# Side-chain substitutions in a minibinder against VgrG

Target, the type VI secretion system tip protein TssI/VgrG from Gammaproteobacteria: MANSTGLQFTVKVGALPASTFAVVDFQLSEALNQPFALSLNLASALPDVDFGAVLDQPCELMVWYEGILQRRVSGIVSAFAQGDTGFRRTRYQADVRPALWRLGLRTNARIFQAQKPETIIGTLLEESGITDYAFALRHDHAPREYCVQYRESDLAFITRLAAEEGLYFFHEFEEGKHRVVFAD

Starting minibinder, 63 residues: MLTLKISFKSTGGEDAEEVLERLEAEALAQASERQRENIRRMFEHFRKRVLLWSKLLKNVEVV

In silico complex, binder last:
């Protein structure tokens, strides 16, 4: 149990107890129009944490000030590595990314006809199992007579289409969940 | 690309607002009239994210 003297960081991974990992440090790279990347350096009393209990599981970094939750960052563990084992603690490293990042792992070729950009984007997100997304649009985005995805990843296609329409995107966080928002 | 790097361990570099002001000016200079409002909104949103993290951490860097 951490004594609150100000700023504290905690992490929860999958179904593992919250006490499993302590946060040594982290680096968060947030960029508009890109999936975020969270790099966690962790310590655990367990020298043999099961990779299957961590990889591809939900992960949430929480930032507390004087015992009050201030910020959270949630995503999916995309990489996990065991580092040095000291006398009482083993170091681990985890990469955490949004579900959106997975859309960068596959390429496609397809044509969309007579559809608005937000409809096209929504279709690709839903196909990948991403249902927690939103559009915050102030302007009308006309249907595209033809919109072609050709030899590019779903993520590259969405990113290009969004940019062509003057949209930017980012993630919002709530308890254990992350939502991608497209705005103009 | 506009990227916010946030870390607990270490930081350095220029004042974040100075970097954002420069990047926004550059983007606006290259933008059509049609694009300018969207660019300003994008940077306003990003400034809010920088502010939120900066209230908690001393070392927030814009790249």
């Amino acid at each position: 149990m951490a004594n609150s003297t100000g700023l504290q960081f905690t992490v929860k991974v999958g179904a593992l107890p919250a006490s499993t990992f302590a946060v040594v440090d982290f680096q968060l790279s947030e960029a508009l129009n890109q999936p975020f990347a969270l790099s966690l350096n962790l310590a655990s009393a367990l020298p043999d944490v099961d990779f299957g209990a961590v990889l591809d599981q939900p992960c949430e970094l929480m930032v507390w000030y004087e015992g009050i939750l201030q910020r959270r960052v949630s995503g999916i563990v995309s990489a996990f590595a065991q580092g040095d084992t000291g006398f009482r603690r083993t170091r681990y490293q985890a990469d955490v990314r949004p579900a959106l990042w997975r859309l960068g792992l596959r390429t496609n070729a397809r044509i969309f006809q007579a559809q608005k950009p937000e409809t096209i984007i929504g279709t690709l997100l839903e196909e990948s199992g991403i249902t927690d997304y939103a559009f915050a649009l102030r302007h009308d985005h006309a249907p595209r007579e033809y919109c072609v995805q050709y030899r590019e990843s779903d993520l590259a296609f969405i990113t290009r289409l969004a940019a062509e329409e003057g949209l930017y995107f980012f993630h919002e966080f709530e308890e254990g969940k992350h939502r991608v928002v497209f705005a103009d | 690309m506009l990227t916010l790097k946030i870390s607990f361990k270490s930081t350095g570099g220029e004042d974040a607002e100075e970097v954002l002001e420069r990047l926004e000016a550059e983007a606006l200079a290259q933008a059509s009239e049609r694009q300018r409002e969207n660019i300003r909104r994008m940077f306003e949103h990003f400034r809010k994210r920088v502010l939120l993290w900066s209230k908690l951490l001393k070392n927030v860097e814009v790249v």

The site lay along a target β-strand and its neighbouring strands and loops. Binder L4 and I6 paired backbone to backbone with target E30 and L28, and binder F8 rested against target F9, D25 and F26. The binder's second helix ran from target L32, Y168 and F170 across to V63, R71 and V73.

All structures and outcomes here are model predictions, and experiments might show something different. Each mutant was compared with the parent sequence, meaning the best design up to that point. Substitutions always refer to the binder.

## I6F and L56Q

I6F with L56Q reduced predicted target engagement, and the starting design remained the parent sequence. I6 had packed against target L28, and L56, near the end of the second helix, against target Q70 and R71. The mutant had no reliable pose, so either the bulkier ring or the polar glutamine could have been responsible.

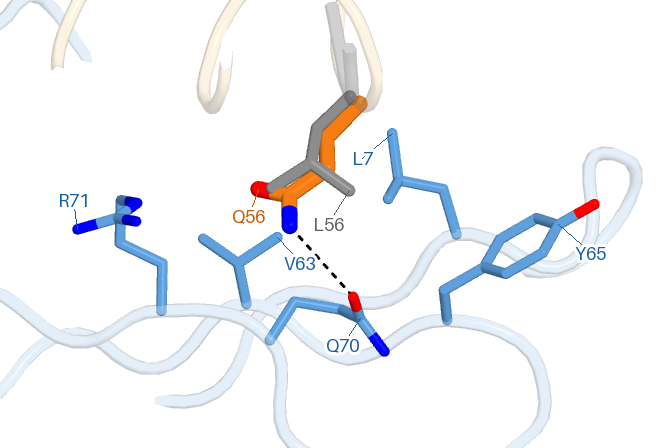
L56Q beside target V63, Y65, Q70 and R71, with the old side chain gray, the new one orange and target residues blue. Each close-up shows one of several predicted models, with close polar atoms joined by dashes; a bond that most other predictions lack is treated as absent in the text.

## F46W and L57A

The F46W/L57A mutant was predicted to perform worse than the parent sequence. Helix residue F46 had touched target L32, while L57, just past the helix, had touched target F9. No clear binding mode emerged. Tryptophan may have crowded the first contact, or alanine may have been too short for the second.

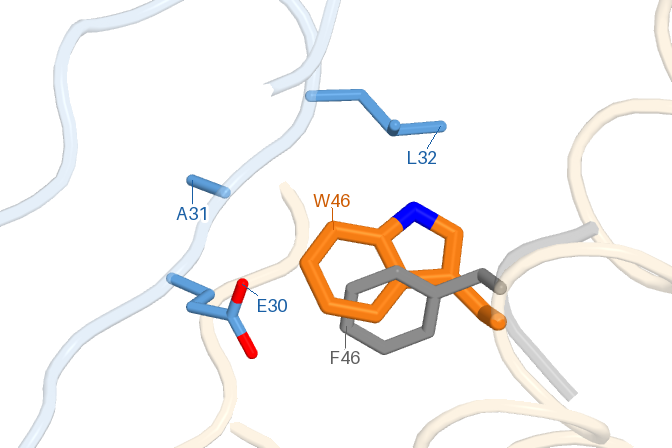
F46W beside target E30, A31 and L32.

## N38D, R41V, R49Q and L52M

Incorporating N38D, R41V, R49Q and L52M lowered predicted affinity and left the pose uncertain. These helix positions had contacted target D184, R138, E30 and R71, respectively. Valine removed a positive charge near target R138, but aspartate added a negative one near D184, and glutamine could not preserve R49's salt bridge to E30. The individual effects could not be separated.

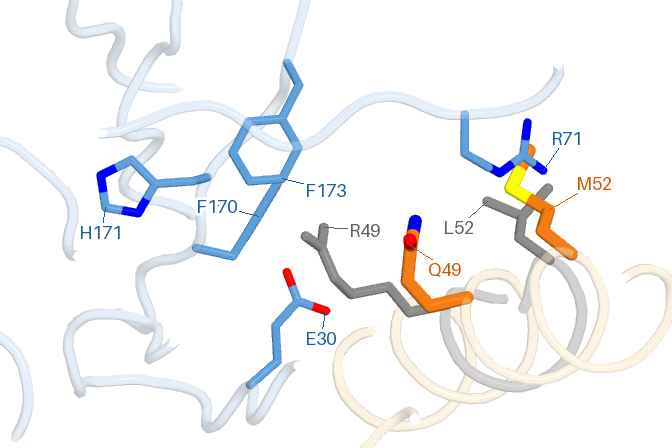
R49Q and L52M with target E30, R71 and F170.

## F8L and L52H

The computed effect of F8L and L52H on binding was positive, and this mutant became the parent sequence. In the loop after the binder's strand, leucine kept phenylalanine's contacts with target F9, D25 and F26. H52 retained the packing and backbone hydrogen bond to target R71 and added a further hydrogen bond to it, a plausible source of the gain.

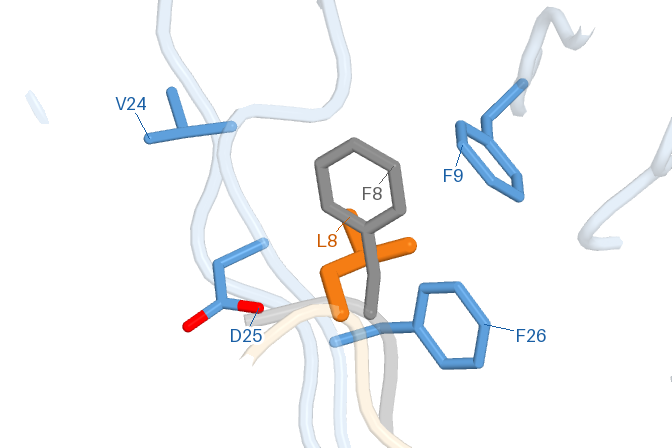
F8L against target F9, D25 and F26.

## K5E and H45Y

With K5E and H45Y, the modelled complex seemed far more loosely bound. K5, on the binder's strand, had only grazed target Q27 and L28, whereas H45 had packed against target Y168 and F170. Tyrosine might have been too large there, but without a dependable pose the charge reversal was also a suspect.

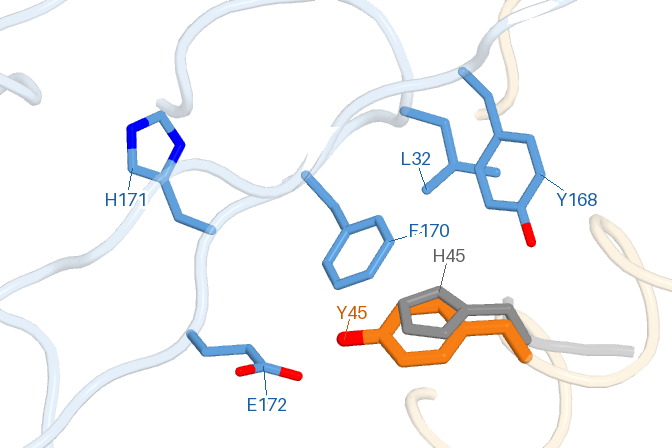
H45Y near target L32, Y168 and F170.

## L8Y and R49Q

L8Y with R49Q amounted to a large predicted setback, with no settled pose. L8 had lain against target F9, D25 and F26. R49 had formed a salt bridge with target E30 and a hydrogen bond to the backbone of target H171. The shorter, neutral glutamine may have weakened that anchor, though tyrosine's share was unknown.

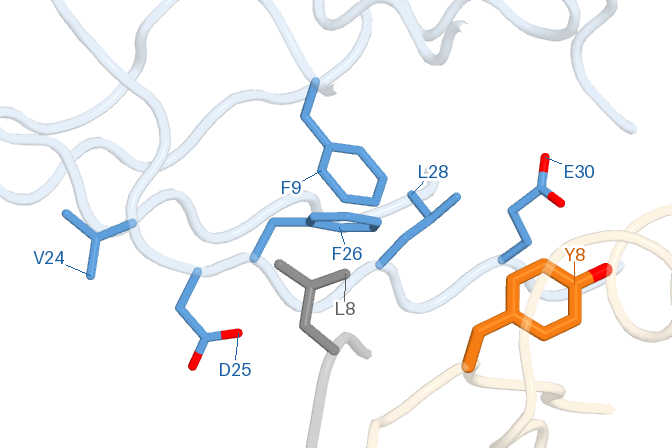
L8Y, laid onto the earlier design's pose, near target F9, D25 and F26.

## G12V and M42Q

G12V with M42Q improved predicted engagement, and both were carried forward. Loop position 12 had no lasting target contact as either residue. On the helix, Q42 packed against target L32 and Y168 as methionine had, while binder R49 lost its hydrogen bond to target H171. The contacts did not explain the gain.

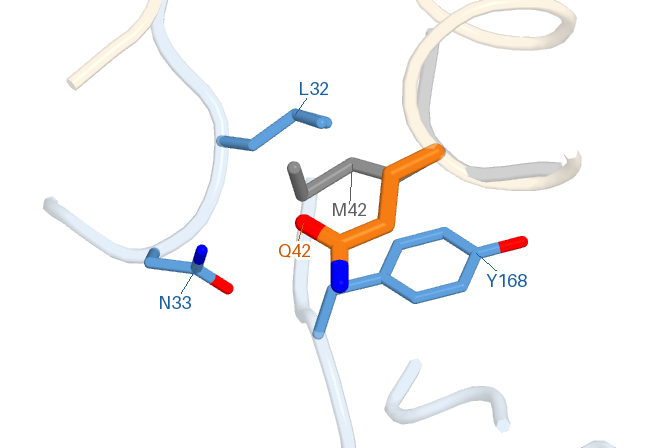
M42Q beside target L32, N33 and Y168.

## F46H and L56N

Against the target, the F46H/L56N mutant was predicted to perform far worse than the parent sequence, and its placement was uncertain. F46 had covered target L32, and L56 had nestled among target L7, V63, Q70 and R71. Both replacements were more polar and probably less suited to these partly hydrophobic surfaces.

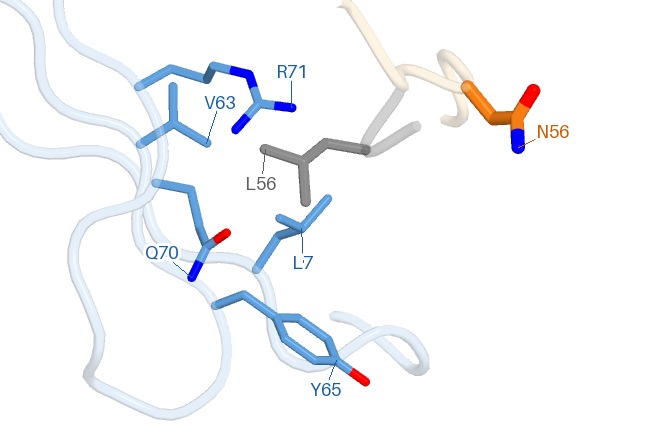
L56N, laid onto the earlier design's pose, among target L7, V63, Q70 and R71.

## L2I, L8F, E17Q and F46Y

Incorporating L2I, L8F, E17Q and F46Y raised predicted affinity, giving a new parent sequence. Position 2 still only brushed the target, position 17 in the first helix stayed clear of it, and F8 kept leucine's partners. Y46 packed against target A31 as well as L32 and hydrogen-bonded to the L32 backbone, so its hydroxyl may have helped. Elsewhere, binder R41 gained contact with target Y168, while binder I6, S7 and H45 lost some packing.

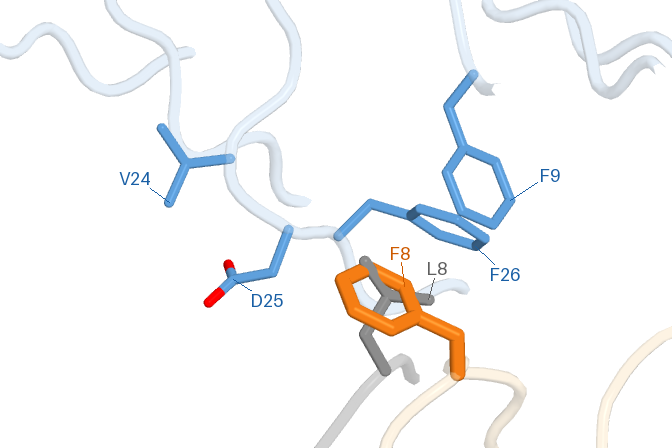
L8F against target F9, D25 and F26.

## N38L and R49Q

The predicted effect of N38L and R49Q on binding was strongly negative. N38 had hydrogen-bonded to the backbone of target G166, which a leucine side chain cannot do, and R49 had paired with target E30. No trustworthy pose remained, and R49Q had again appeared in a losing mutant.

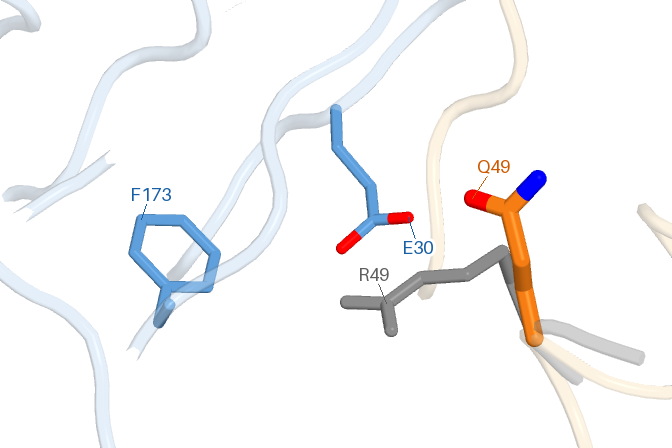
R49Q, laid onto the earlier design's pose, near target E30 and F173.

## K5Q, F8I, H45F and Y46Q

With K5Q, F8I, H45F and Y46Q, the modelled complex seemed much more loosely bound and had no well-defined pose. K5 had hydrogen-bonded to target Q27, and F8 had packed around target F9. H45 and Y46 had both touched target L32, with H45 also reaching F170. With so many contacts altered, no single cause stood out.

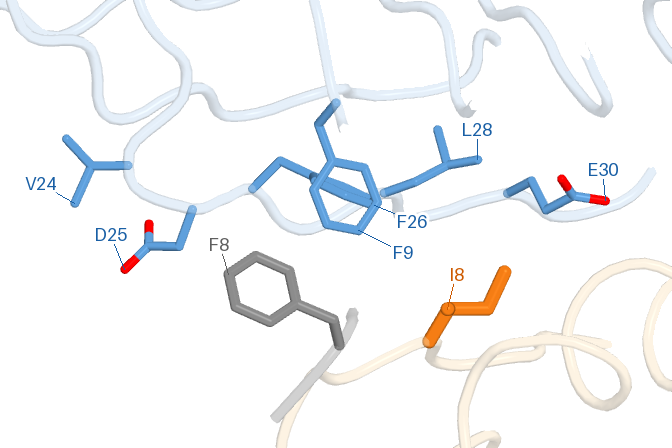
F8I, laid onto the earlier design's pose, near target F9, D25 and F26.

## F8Y and N38L

F8Y with N38L was a predicted improvement and became the parent sequence. Y8 kept target F9 but exchanged D25 and F26 for L7. L38 traded asparagine's hydrogen bond for packing against target G166 and Y168, whose ring suits a nonpolar neighbour. Both new residues had previously fared badly alongside R49Q, which pointed to the missing arginine in those mutants.

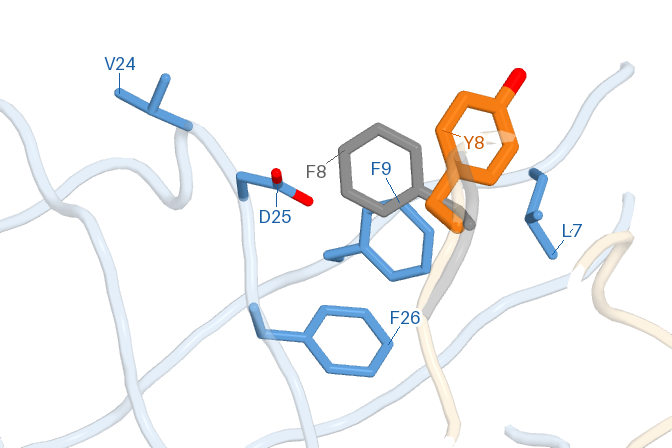
F8Y with target L7, F9, D25 and F26.

## K5E and H45Y on the new parent sequence

On this background, K5E with H45Y sharply reduced predicted engagement. E5 hydrogen-bonded to target Q27 and S29, which lysine had only skimmed, and Y45 kept histidine's contacts with target L32 and F170. However, binder L4 lost its packing on target E30, and binder Y8 lost target L7. The new hydrogen bonds apparently did not make up for a poorer fit along the strand.

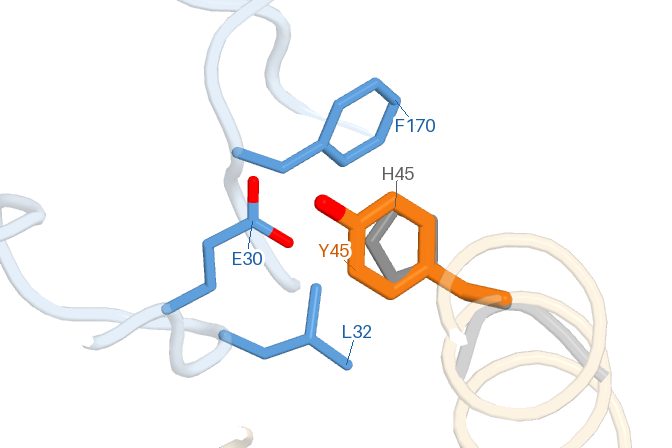
H45Y beside target E30, L32 and F170.

## S7D, E37M, Q42R and Y46F

The S7D/E37M/Q42R/Y46F mutant was predicted to perform far worse than the parent sequence. Positions 7 and 37 had little target contact before or after, and R42 kept glutamine's partners, target L32 and Y168. F46 still packed but lacked the hydrogen bond to the target L32 backbone, consistent with a useful hydroxyl. Binder L4, Y8 and R41 also lost packing, so the cause may have been shared.

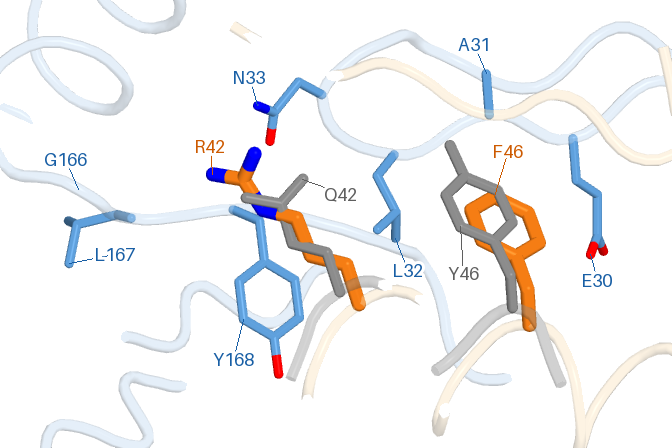
Q42R and Y46F near target A31, L32 and Y168.

## H45Y and R49Q

Incorporating H45Y and R49Q lowered predicted affinity. Y45 kept target L32 and F170, and both new side chains packed against and hydrogen-bonded to target E30. The salt bridge was gone, however, as were the E30 packing of binder L4 and I6 and the E30 hydrogen bond of binder W53. Neutral donors seemed a poor exchange for that network.

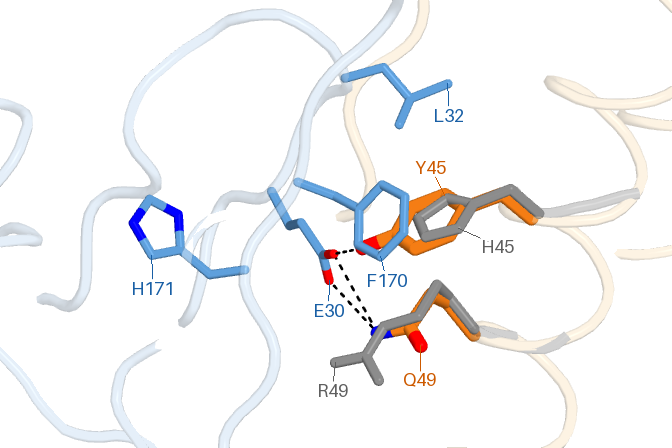
H45Y and R49Q with target E30, L32 and F170.

## H45Y and K48R

The computed effect of H45Y and K48R on binding was negative. Helix position 48 made no sustained target contact with either side chain. Y45 touched target L32 and F170 like histidine, but binder L4 again lost its packing on target E30. Tyrosine was the likelier cause, perhaps because its larger ring shifted the binder.

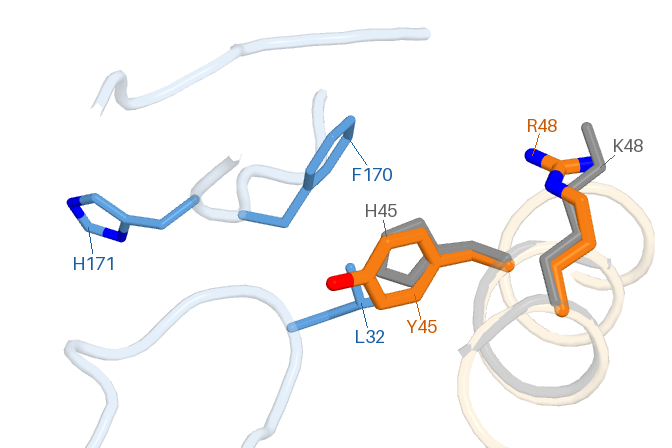
H45Y beside target L32, F170 and H171.

## I6E, S7D, Y8H and L38S

With I6E, S7D, Y8H and L38S, the modelled complex seemed far more loosely bound, and no convincing pose was found. I6 had packed against target L28 and E30, so glutamate there probably met both a hydrophobic residue and a like charge. S7 had been peripheral. The smaller H8 and S38 may also have given up packing on target L7 and F9, and on G166 and Y168, respectively.

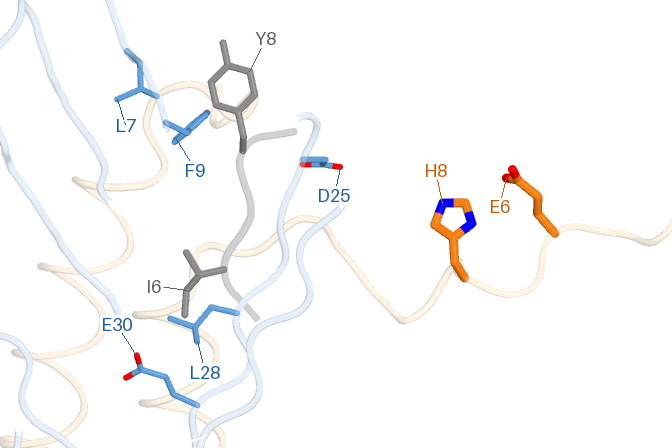
Y8H and I6E, laid onto the earlier design's pose, near target L7, F9, L28 and E30.

## T3V and W53D

T3V with W53D was a large predicted setback. On the strand, V3 touched target S29 just as threonine had. W53 had spanned target L28, R71 and V73 and hydrogen-bonded to E30, whereas aspartate reached only R71, forming a salt bridge. Binder R49 now sat near that like-charged arginine, and binder L4, I6 and H52 lost contacts. The ion pair apparently could not replace a broad aromatic ring.

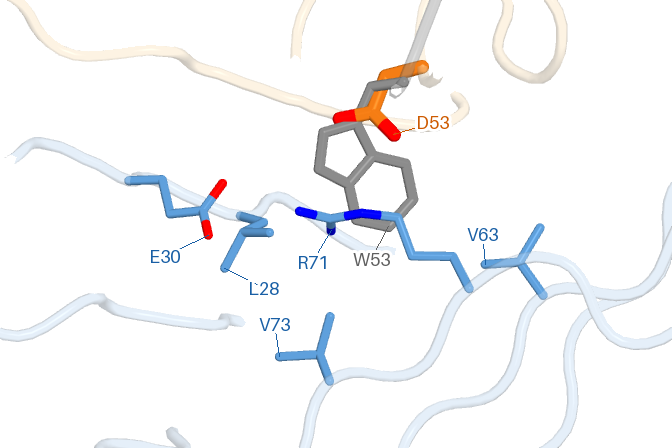
W53D among target L28, E30, R71 and V73.

## The resulting design

The best design was the parent sequence established by F8Y and N38L: MITLKISYKSTVGEDAQEVLERLEAEALAQASERQRELIRRQFEHYRKRVLHWSKLLKNVEVV

It differed from the start by L2I, F8Y, G12V, E17Q, N38L, M42Q, F46Y and L52H. Its predicted binding was far better, and its interface was modelled with confidence.

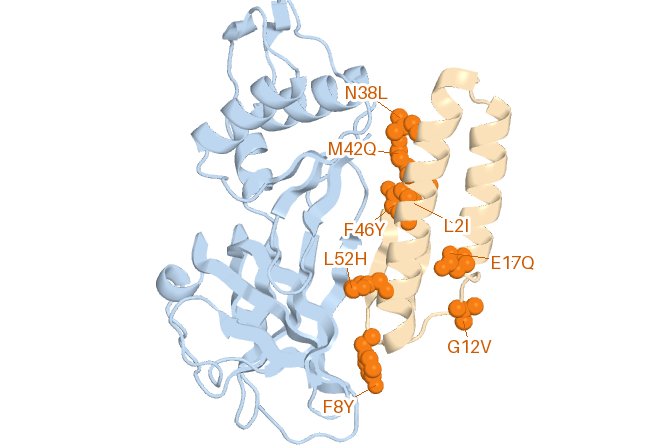
The final complex, with the target pale blue, the binder pale orange and side chains that differ from the start as orange spheres.

## What this target wants from a binder

Substitutions always came in groups, so preferences at single positions are inferences. The predictions favored a binder strand with hydrophobic L4 and I6 paired to target E30 and L28. Position 8 needed to pack against target F9, and leucine, phenylalanine and tyrosine all appeared there in improved mutants.

On the helix, they favored arginine at 49 for the salt bridge to target E30, tryptophan at 53 over target L28 and V73, and leucines at 56 and 57 near target V63 and F9. Binder L38, Q42, H45 and Y46 suited the surface around target L32, Y168 and F170, with Y46 adding a hydrogen bond to the target backbone. Binder H52 offered hydrogen bonding to target R71.

The predictions argued against glutamine at 49, larger rings at 45, polar residues at 56 and acids at 6 or 53. New polar contacts did not rescue mutants that lost the packing around target L28 and E30.